# Designing a minibinder against pyridoxamine 5'-phosphate oxidase

The target is pyridoxamine 5'-phosphate oxidase from Alcaligenaceae.

Target sequence: MSEQSELLKHLQQLLRSKRSASFATLTNQGEPFVSMVPFAIDTQHAHFVIHISEFAAHTRYLLQRPTASLMLCTSEEEDKPVHDLSRVTFQVNAIAQERGTTSWAYYRDVYLNRFPDVEFMTHFKDFNFFALEITRIRQVAGFGAAKTLDVSEVQSLIKTL

Starting binder sequence: SNYEKFMELVDKMLDLHDEMMKEREEIKEKGDSEEAYEKLQKKYLKKYKKITKQMAKKAKAFADETGDDDSEDVKFLKRMNRSFRLLIYEIFFF

Predicted starting complex, target first:
Amino acid sequence: MSEQSELLKHLQQLLRSKRSASFATLTNQGEPFVSMVPFAIDTQHAHFVIHISEFAAHTRYLLQRPTASLMLCTSEEEDKPVHDLSRVTFQVNAIAQERGTTSWAYYRDVYLNRFPDVEFMTHFKDFNFFALEITRIRQVAGFGAAKTLDVSEVQSLIKTL
Amino acid sequence: SNYEKFMELVDKMLDLHDEMMKEREEIKEKGDSEEAYEKLQKKYLKKYKKITKQMAKKAKAFADETGDDDSEDVKFLKRMNRSFRLLIYEIFFF
Repeated sequence: MSEQSELLKHLQQLLRSKRSASFATLTNQGEPFVSMVPFAIDTQHAHFVIHISEFAAHTRYLLQRPTASLMLCTSEEEDKPVHDLSRVTFQVNAIAQERGTTSWAYYRDVYLNRFPDVEFMTHFKDFNFFALEITRIRQVAGFGAAKTLDVSEVQSLIKTL
Repeated sequence: SNYEKFMELVDKMLDLHDEMMKEREEIKEKGDSEEAYEKLQKKYLKKYKKITKQMAKKAKAFADETGDDDSEDVKFLKRMNRSFRLLIYEIFFF
């Protein structure tokens, strides 16, 4: 198995095991702001999907500056060095979904398939769906294995999930 | 009934959310102050928690009186109760 095939396998394992991510946005002054978001995966278009309220600061920042990052990381274990943690960072562009469109309804269905308990929140106007389009991927898959992955190959992987 | 009392609390929660939305629109009109948003969140967090605590009590009371955790009505109230707790996390604790 090639090095890139092995990296994609590790990425697949992360994507199958994690349903939340560290989420970085930019304040109005261009300063980094980090929060946590639950996410679903749109396997048709290879997007991440988030559903966040305008009462949360990261939503207001994202509406003004649609550039963001997601970082997925394996859980820390007491007897395991933190430098061994498998992790990936996705650079993304956020695409807000307008209520009343077929696209909005599609992303609602994708999100509720993963998080059915939040169905009633989709009726509140302060909540927004964003499709997160991947523009760059940087993966660290253990000691010494770090690479910027090819976006089209990662998109193909996501479509198989 | 405890089911009906739960649904009355749902209506109160919807009304509370509408109130918070109106105050949020006032903040937007005045220039989107982060300090004003923080003050708004602190004002409303306590009110949301009070209602969800009452909802949890009514959902439990209904489940106890039916004696069947697998009934569709008990499942529905448990799901709704969980959903309103998740709402608090999304609005106040992101």

Nothing here was measured: all structures and effects on binding are a model's predictions.

## The third helix and the binder's tail

What happens with F to L at position 84, in the binder's third helix? The edit is predicted to weaken binding. Both side chains rest against the target's F120, but leucine is smaller and has no ring, so it probably covers this aromatic partner less well. The starting design remains the incumbent, the best so far.

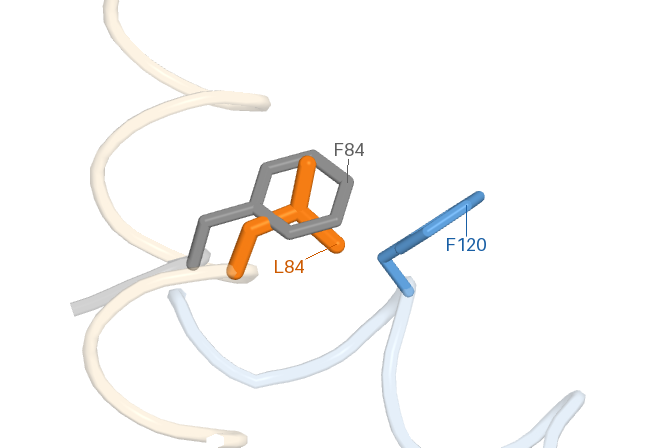
F to L at position 84 beside target F120, with the old side chain gray, the new one orange and target residues blue. Throughout, dashed lines are the polar contacts of just the one model drawn; a bond that most other predictions lack is treated as absent in the text.

How about L to K at position 87, one turn along? This is predicted to weaken binding sharply. L87 nestles among the target's M121, F124 and F127, and with lysine the model finds no convincing placement for the binder. Burying a charge among those nonpolar groups is the likely cost.

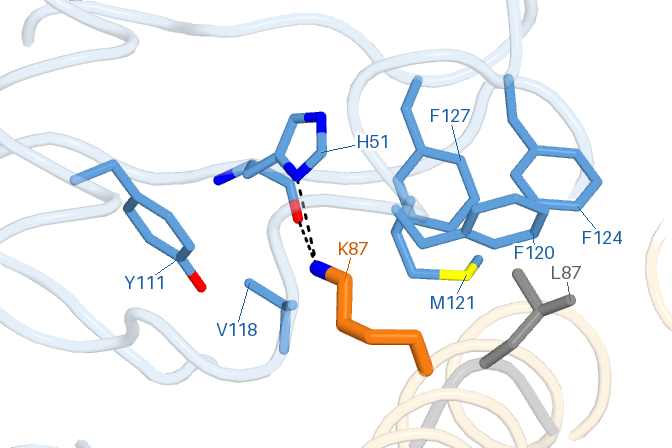
L to K at position 87, with target M121, F124 and F127.

Does F to V at position 94, the binder's last residue, make a difference? Predicted binding is about the same. Phenylalanine lies against the target's H58, and valine touches both H58 and A56, suggesting that the ring is dispensable. The incumbent keeps F94.

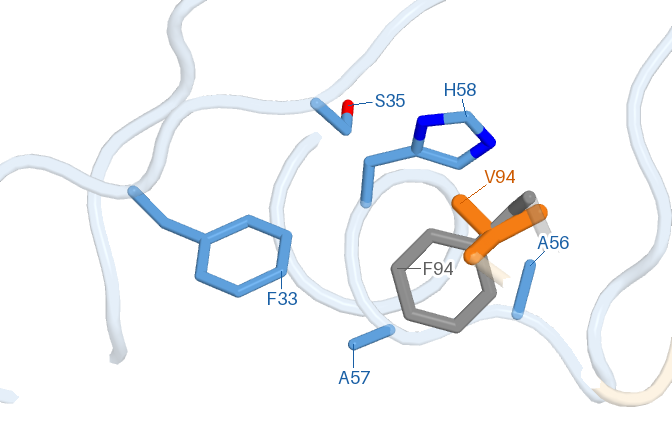
F to V at position 94, near target A56 and H58.

## Around the target's F55, R60 and D117

What follows from E to A at position 34, in the second helix? Binding is predicted to weaken greatly. E34 forms a salt bridge with the target's R60, which alanine cannot do, and the modelled complex becomes unreliable. The charge pair may help fix the binder's orientation.

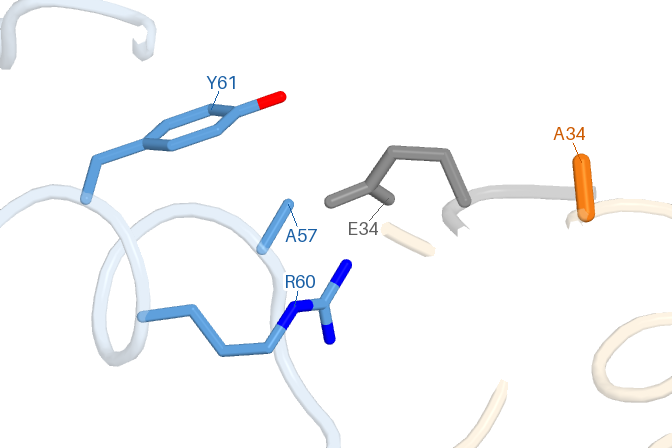
E to A at position 34, with target A57, R60 and Y61.

And Q to H at position 41, in the same helix? The model predicts weaker binding. Glutamine hydrogen-bonds to the backbone of the target's F55, whereas histidine makes no lasting contact, perhaps because its rigid ring cannot adopt the same geometry. New backbone bonds from the binder's F94 to the target's A57 and H58 apparently do not compensate.

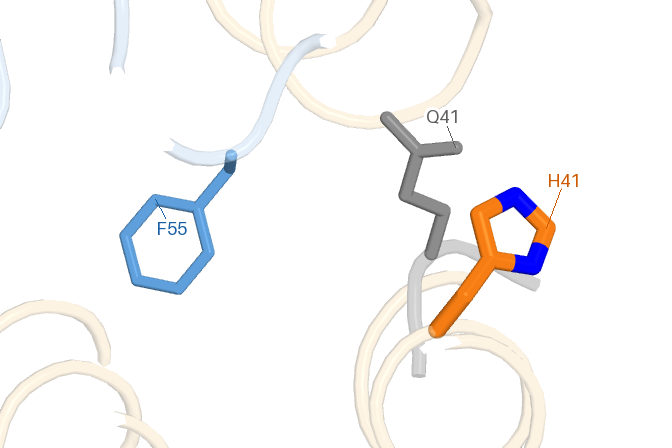
Q to H at position 41, beside target F55.

Back in the third helix, what does S to Y at position 83 do? It is predicted to weaken binding. Serine's hydrogen bond to the backbone of the target's D117 gives way to tyrosine packing on D117 and F120. Farther off, the binder's R24 loses its salt bridge to the target's E54, and its L40 and Q41 lose contacts with the target's F55. The bulky ring may be shifting the whole binder.

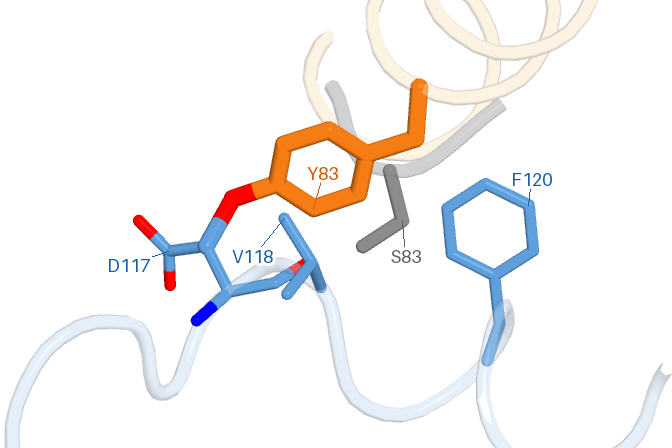
S to Y at position 83, with target D117, V118 and F120.

Where does H to F at position 17, in the first helix, lead? Predicted binding weakens. Histidine both leans on the target's F124 and hydrogen-bonds to its D126. Phenylalanine keeps F124 and adds the target's F55, but has no polar atoms to offer D126. That bond seems worth more than the extra packing.

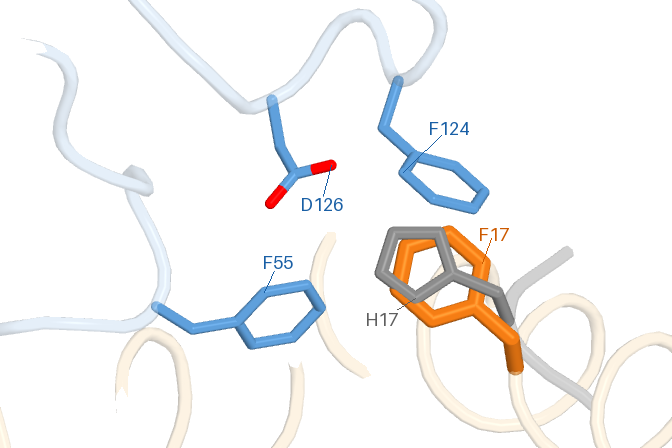
H to F at position 17, among target F55, F124 and D126.

What about Q to N at position 41? This design is predicted to bind more weakly than the incumbent. Asparagine carries the same amide on a chain one carbon shorter, and only grazes the target's F55. It probably cannot reach the backbone as glutamine does.

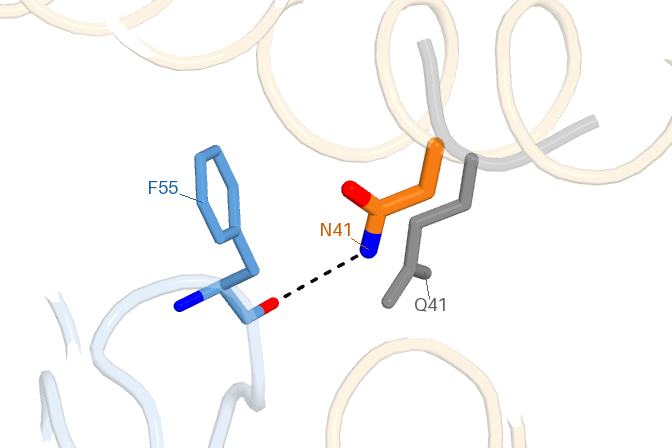
Q to N at position 41, next to target F55.

How does Q to T at position 41 fare? The prediction is much weaker binding. Where glutamine bonded to the target's F55 backbone, threonine leaves the binder without a trustworthy modelled position. It is short and branches close to the backbone, which tends to suit helices poorly, and both features may contribute.

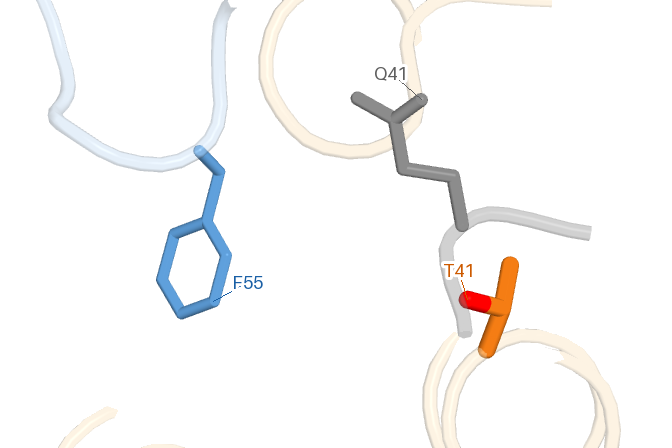
Q to T at position 41, shown with target F55.

What is the effect of S to G at position 83? Binding is predicted to hold roughly steady. Glycine gives up the bond to the target's D117 backbone and only brushes D117, F120 and M121. So that bond looks optional, and tyrosine's trouble was more likely its size. The starting design is still the incumbent.

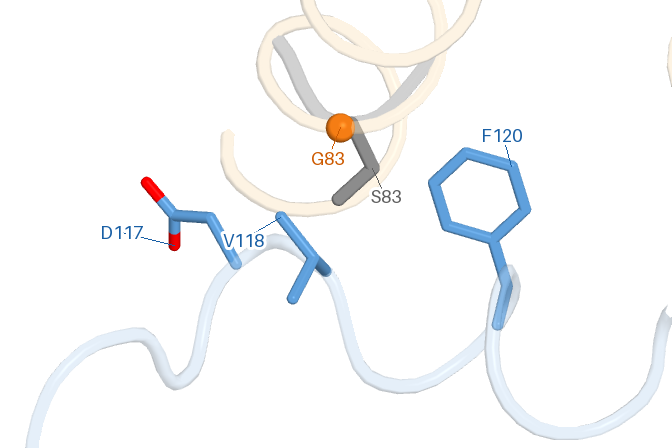
S to G at position 83, near target D117, V118 and F120.

## The target's surface from F120 to F127

What comes of E to Q at position 90, in the third helix? The edit is predicted to strengthen binding. Glutamine packs against the target's M121 and F127 just as glutamate did, and the binder's F94 gains contact with the target's P38. A neutral amide is plausibly easier to bury beside nonpolar residues than a charge. This design becomes the incumbent.

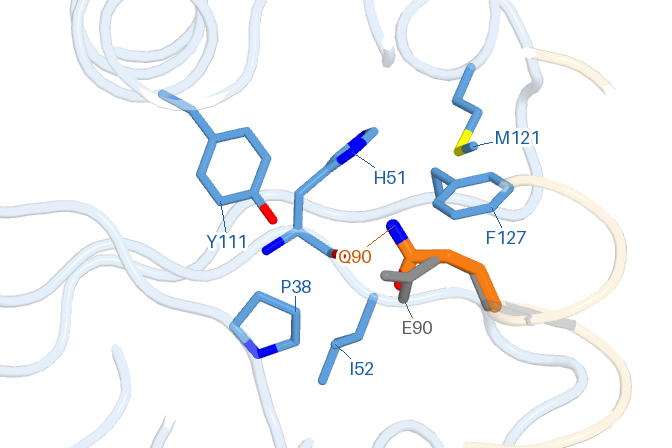
E to Q at position 90, with target H51, M121 and F127.

And M to E at position 21, in the first helix? Predicted binding strengthens. Methionine touched the target's F55, K125 and D126, while glutamate packs only on K125 and brings its negative charge close to that of D126. The binder's R24 now lies against D126 and might soften the repulsion, but the contacts do not really explain the gain. E21 joins Q90 in the incumbent.

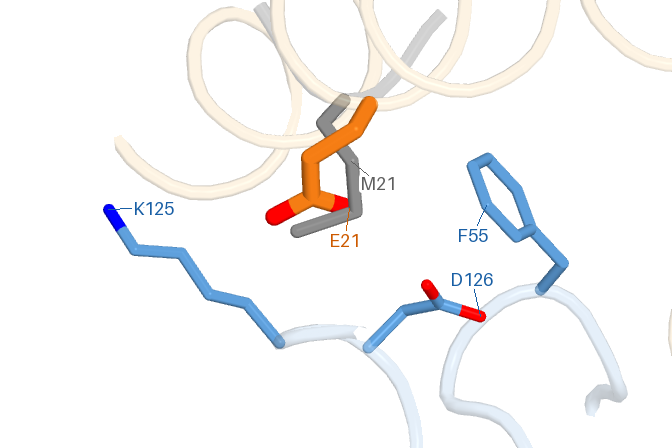
M to E at position 21, beside target F55, K125 and D126.

Does L to V at position 14, in the same helix, change things? The model expects little change in binding. Leucine rests on the target's F124, and valine on F120 instead, apparently an even trade of one aromatic neighbour for another. The edit is not kept.

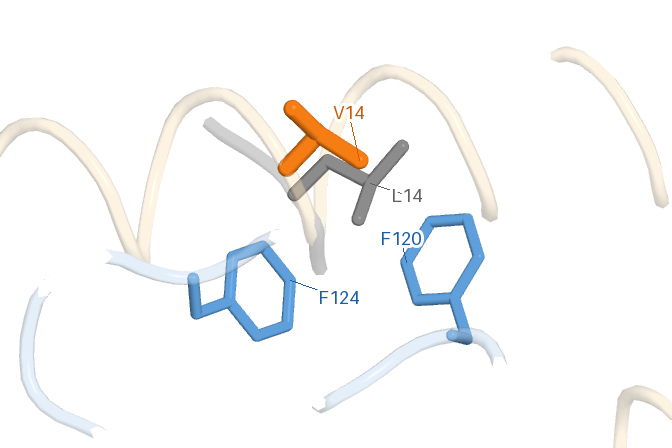
L to V at position 14, with target F120 and F124.

## The target's E54 to H58 segment and aromatic patch

What does Q to Y at position 41 bring? Predicted binding is essentially unchanged. Tyrosine preserves the hydrogen bond to the target's F55 backbone and also packs against that residue. Of the replacements seen here, only this one shows the bond and only this one holds level, which suggests that reaching the backbone is what counts. Q41 stays.

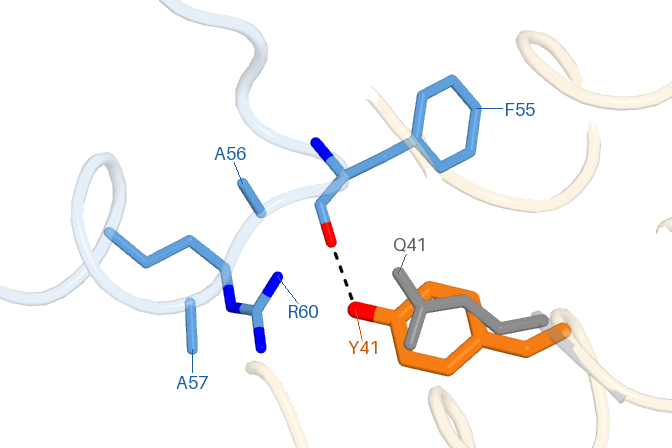
Q to Y at position 41, with target F55, A56, A57 and R60.

How does R to K at position 24, in the first helix, compare? It is predicted to leave binding much as it was. Lysine loses arginine's contact with the target's D126 but retains the packing on E54 and F55 and the salt bridge to E54. Either long, positive side chain seems to serve, and the incumbent keeps arginine.

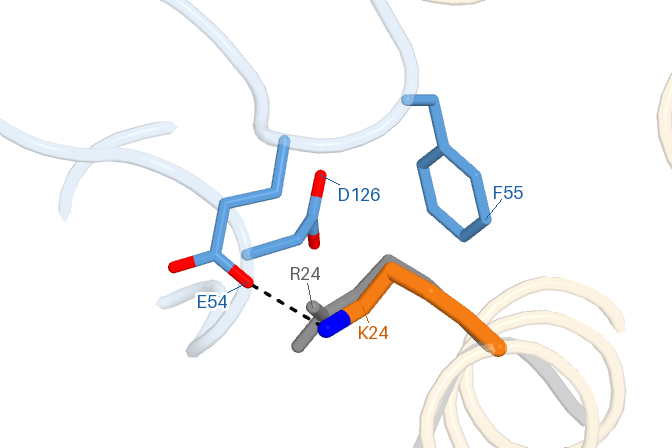
R to K at position 24, near target E54, F55 and D126.

What about F to T at position 94? No real shift in binding is predicted. The incumbent's phenylalanine spans the target's M36, P38 and H58, while threonine meets only A56 and H58. The wider coverage appears to add little, so F94 stays without being essential.

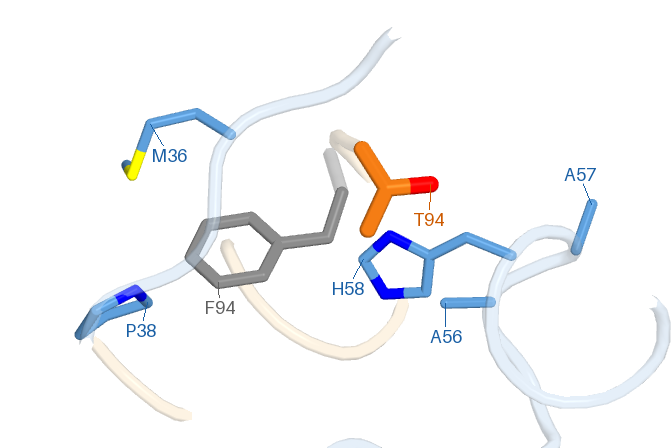
F to T at position 94, with target M36, P38, A56 and H58.

What happens with L to F at position 14? This is predicted to strengthen binding. Leucine reached the target's F124, and valine its F120, but phenylalanine packs against both. Bridging the two rings with a broad nonpolar side chain is the likely benefit. F14 is carried forward alongside E21 and Q90.

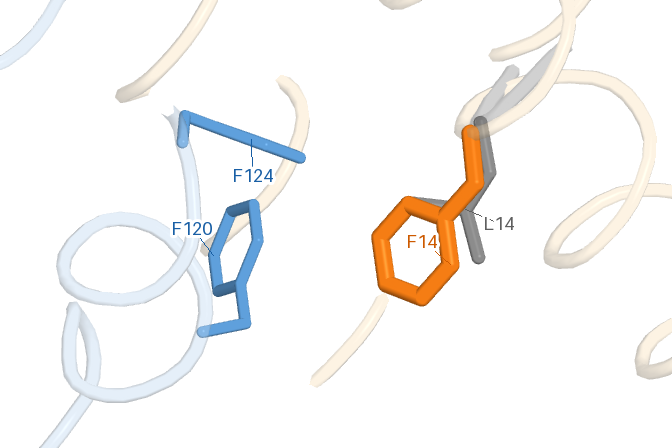
L to F at position 14, beside target F120 and F124.

And F to S at position 94? Predicted binding stays about level with the incumbent's. Serine gives up the packing on the target's M36, P38 and H58 and merely skims A56 and H58, while the binder's R79 gains a salt bridge to the target's D117. As with valine and threonine, the tail seems tolerant, and the edit is not adopted.

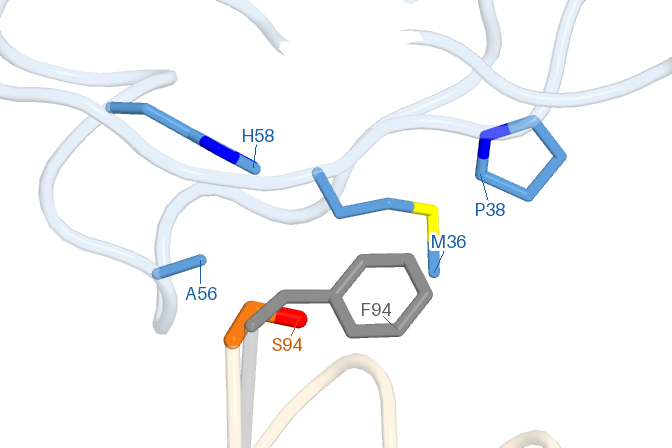
F to S at position 94, with target M36, P38, A56 and H58.

## What this target wants from a binder

The best design combines E to Q at position 90, M to E at position 21 and L to F at position 14. It is predicted to bind far more strongly than the starting design, with a confidently modelled interface.

Final binder sequence: SNYEKFMELVDKMFDLHDEMEKEREEIKEKGDSEEAYEKLQKKYLKKYKKITKQMAKKAKAFADETGDDDSEDVKFLKRMNRSFRLLIYQIFFF

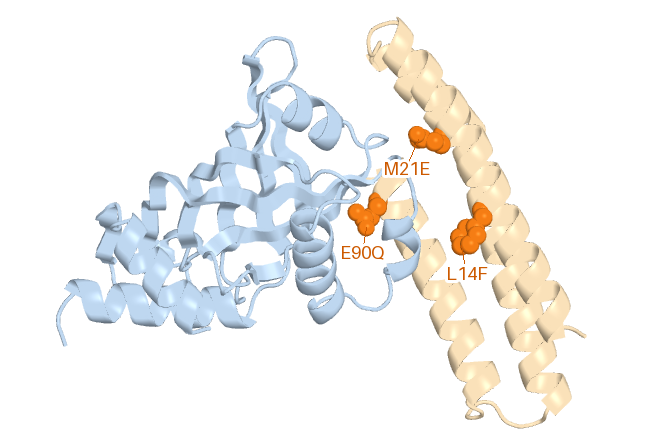
The whole final complex, with the target pale blue, the binder pale orange and side chains that differ from the start as orange spheres.

The predictions favor nonpolar cover for the target's F120, M121, F124 and F127: phenylalanine at binder positions 14 and 84, and leucine at 87. Beside that patch they prefer neutral glutamine at 90, which in the final model also hydrogen-bonds to the backbone of the target's H51.

They also favor specific polar partners: histidine at binder position 17 for the target's D126, glutamate at 34 for its R60, and glutamine or tyrosine at 41 to reach its F55 backbone. Arginine or lysine at 24 pairs with the target's E54. Glutamate is preferred to methionine at 21, for unclear reasons, while 83 does best with a small residue and 94 accepts varied side chains.

The predictions argue against a positive charge at 87, bulk at 83, a smaller side chain at 84, and giving up the polar contacts made from 17, 34 or 41.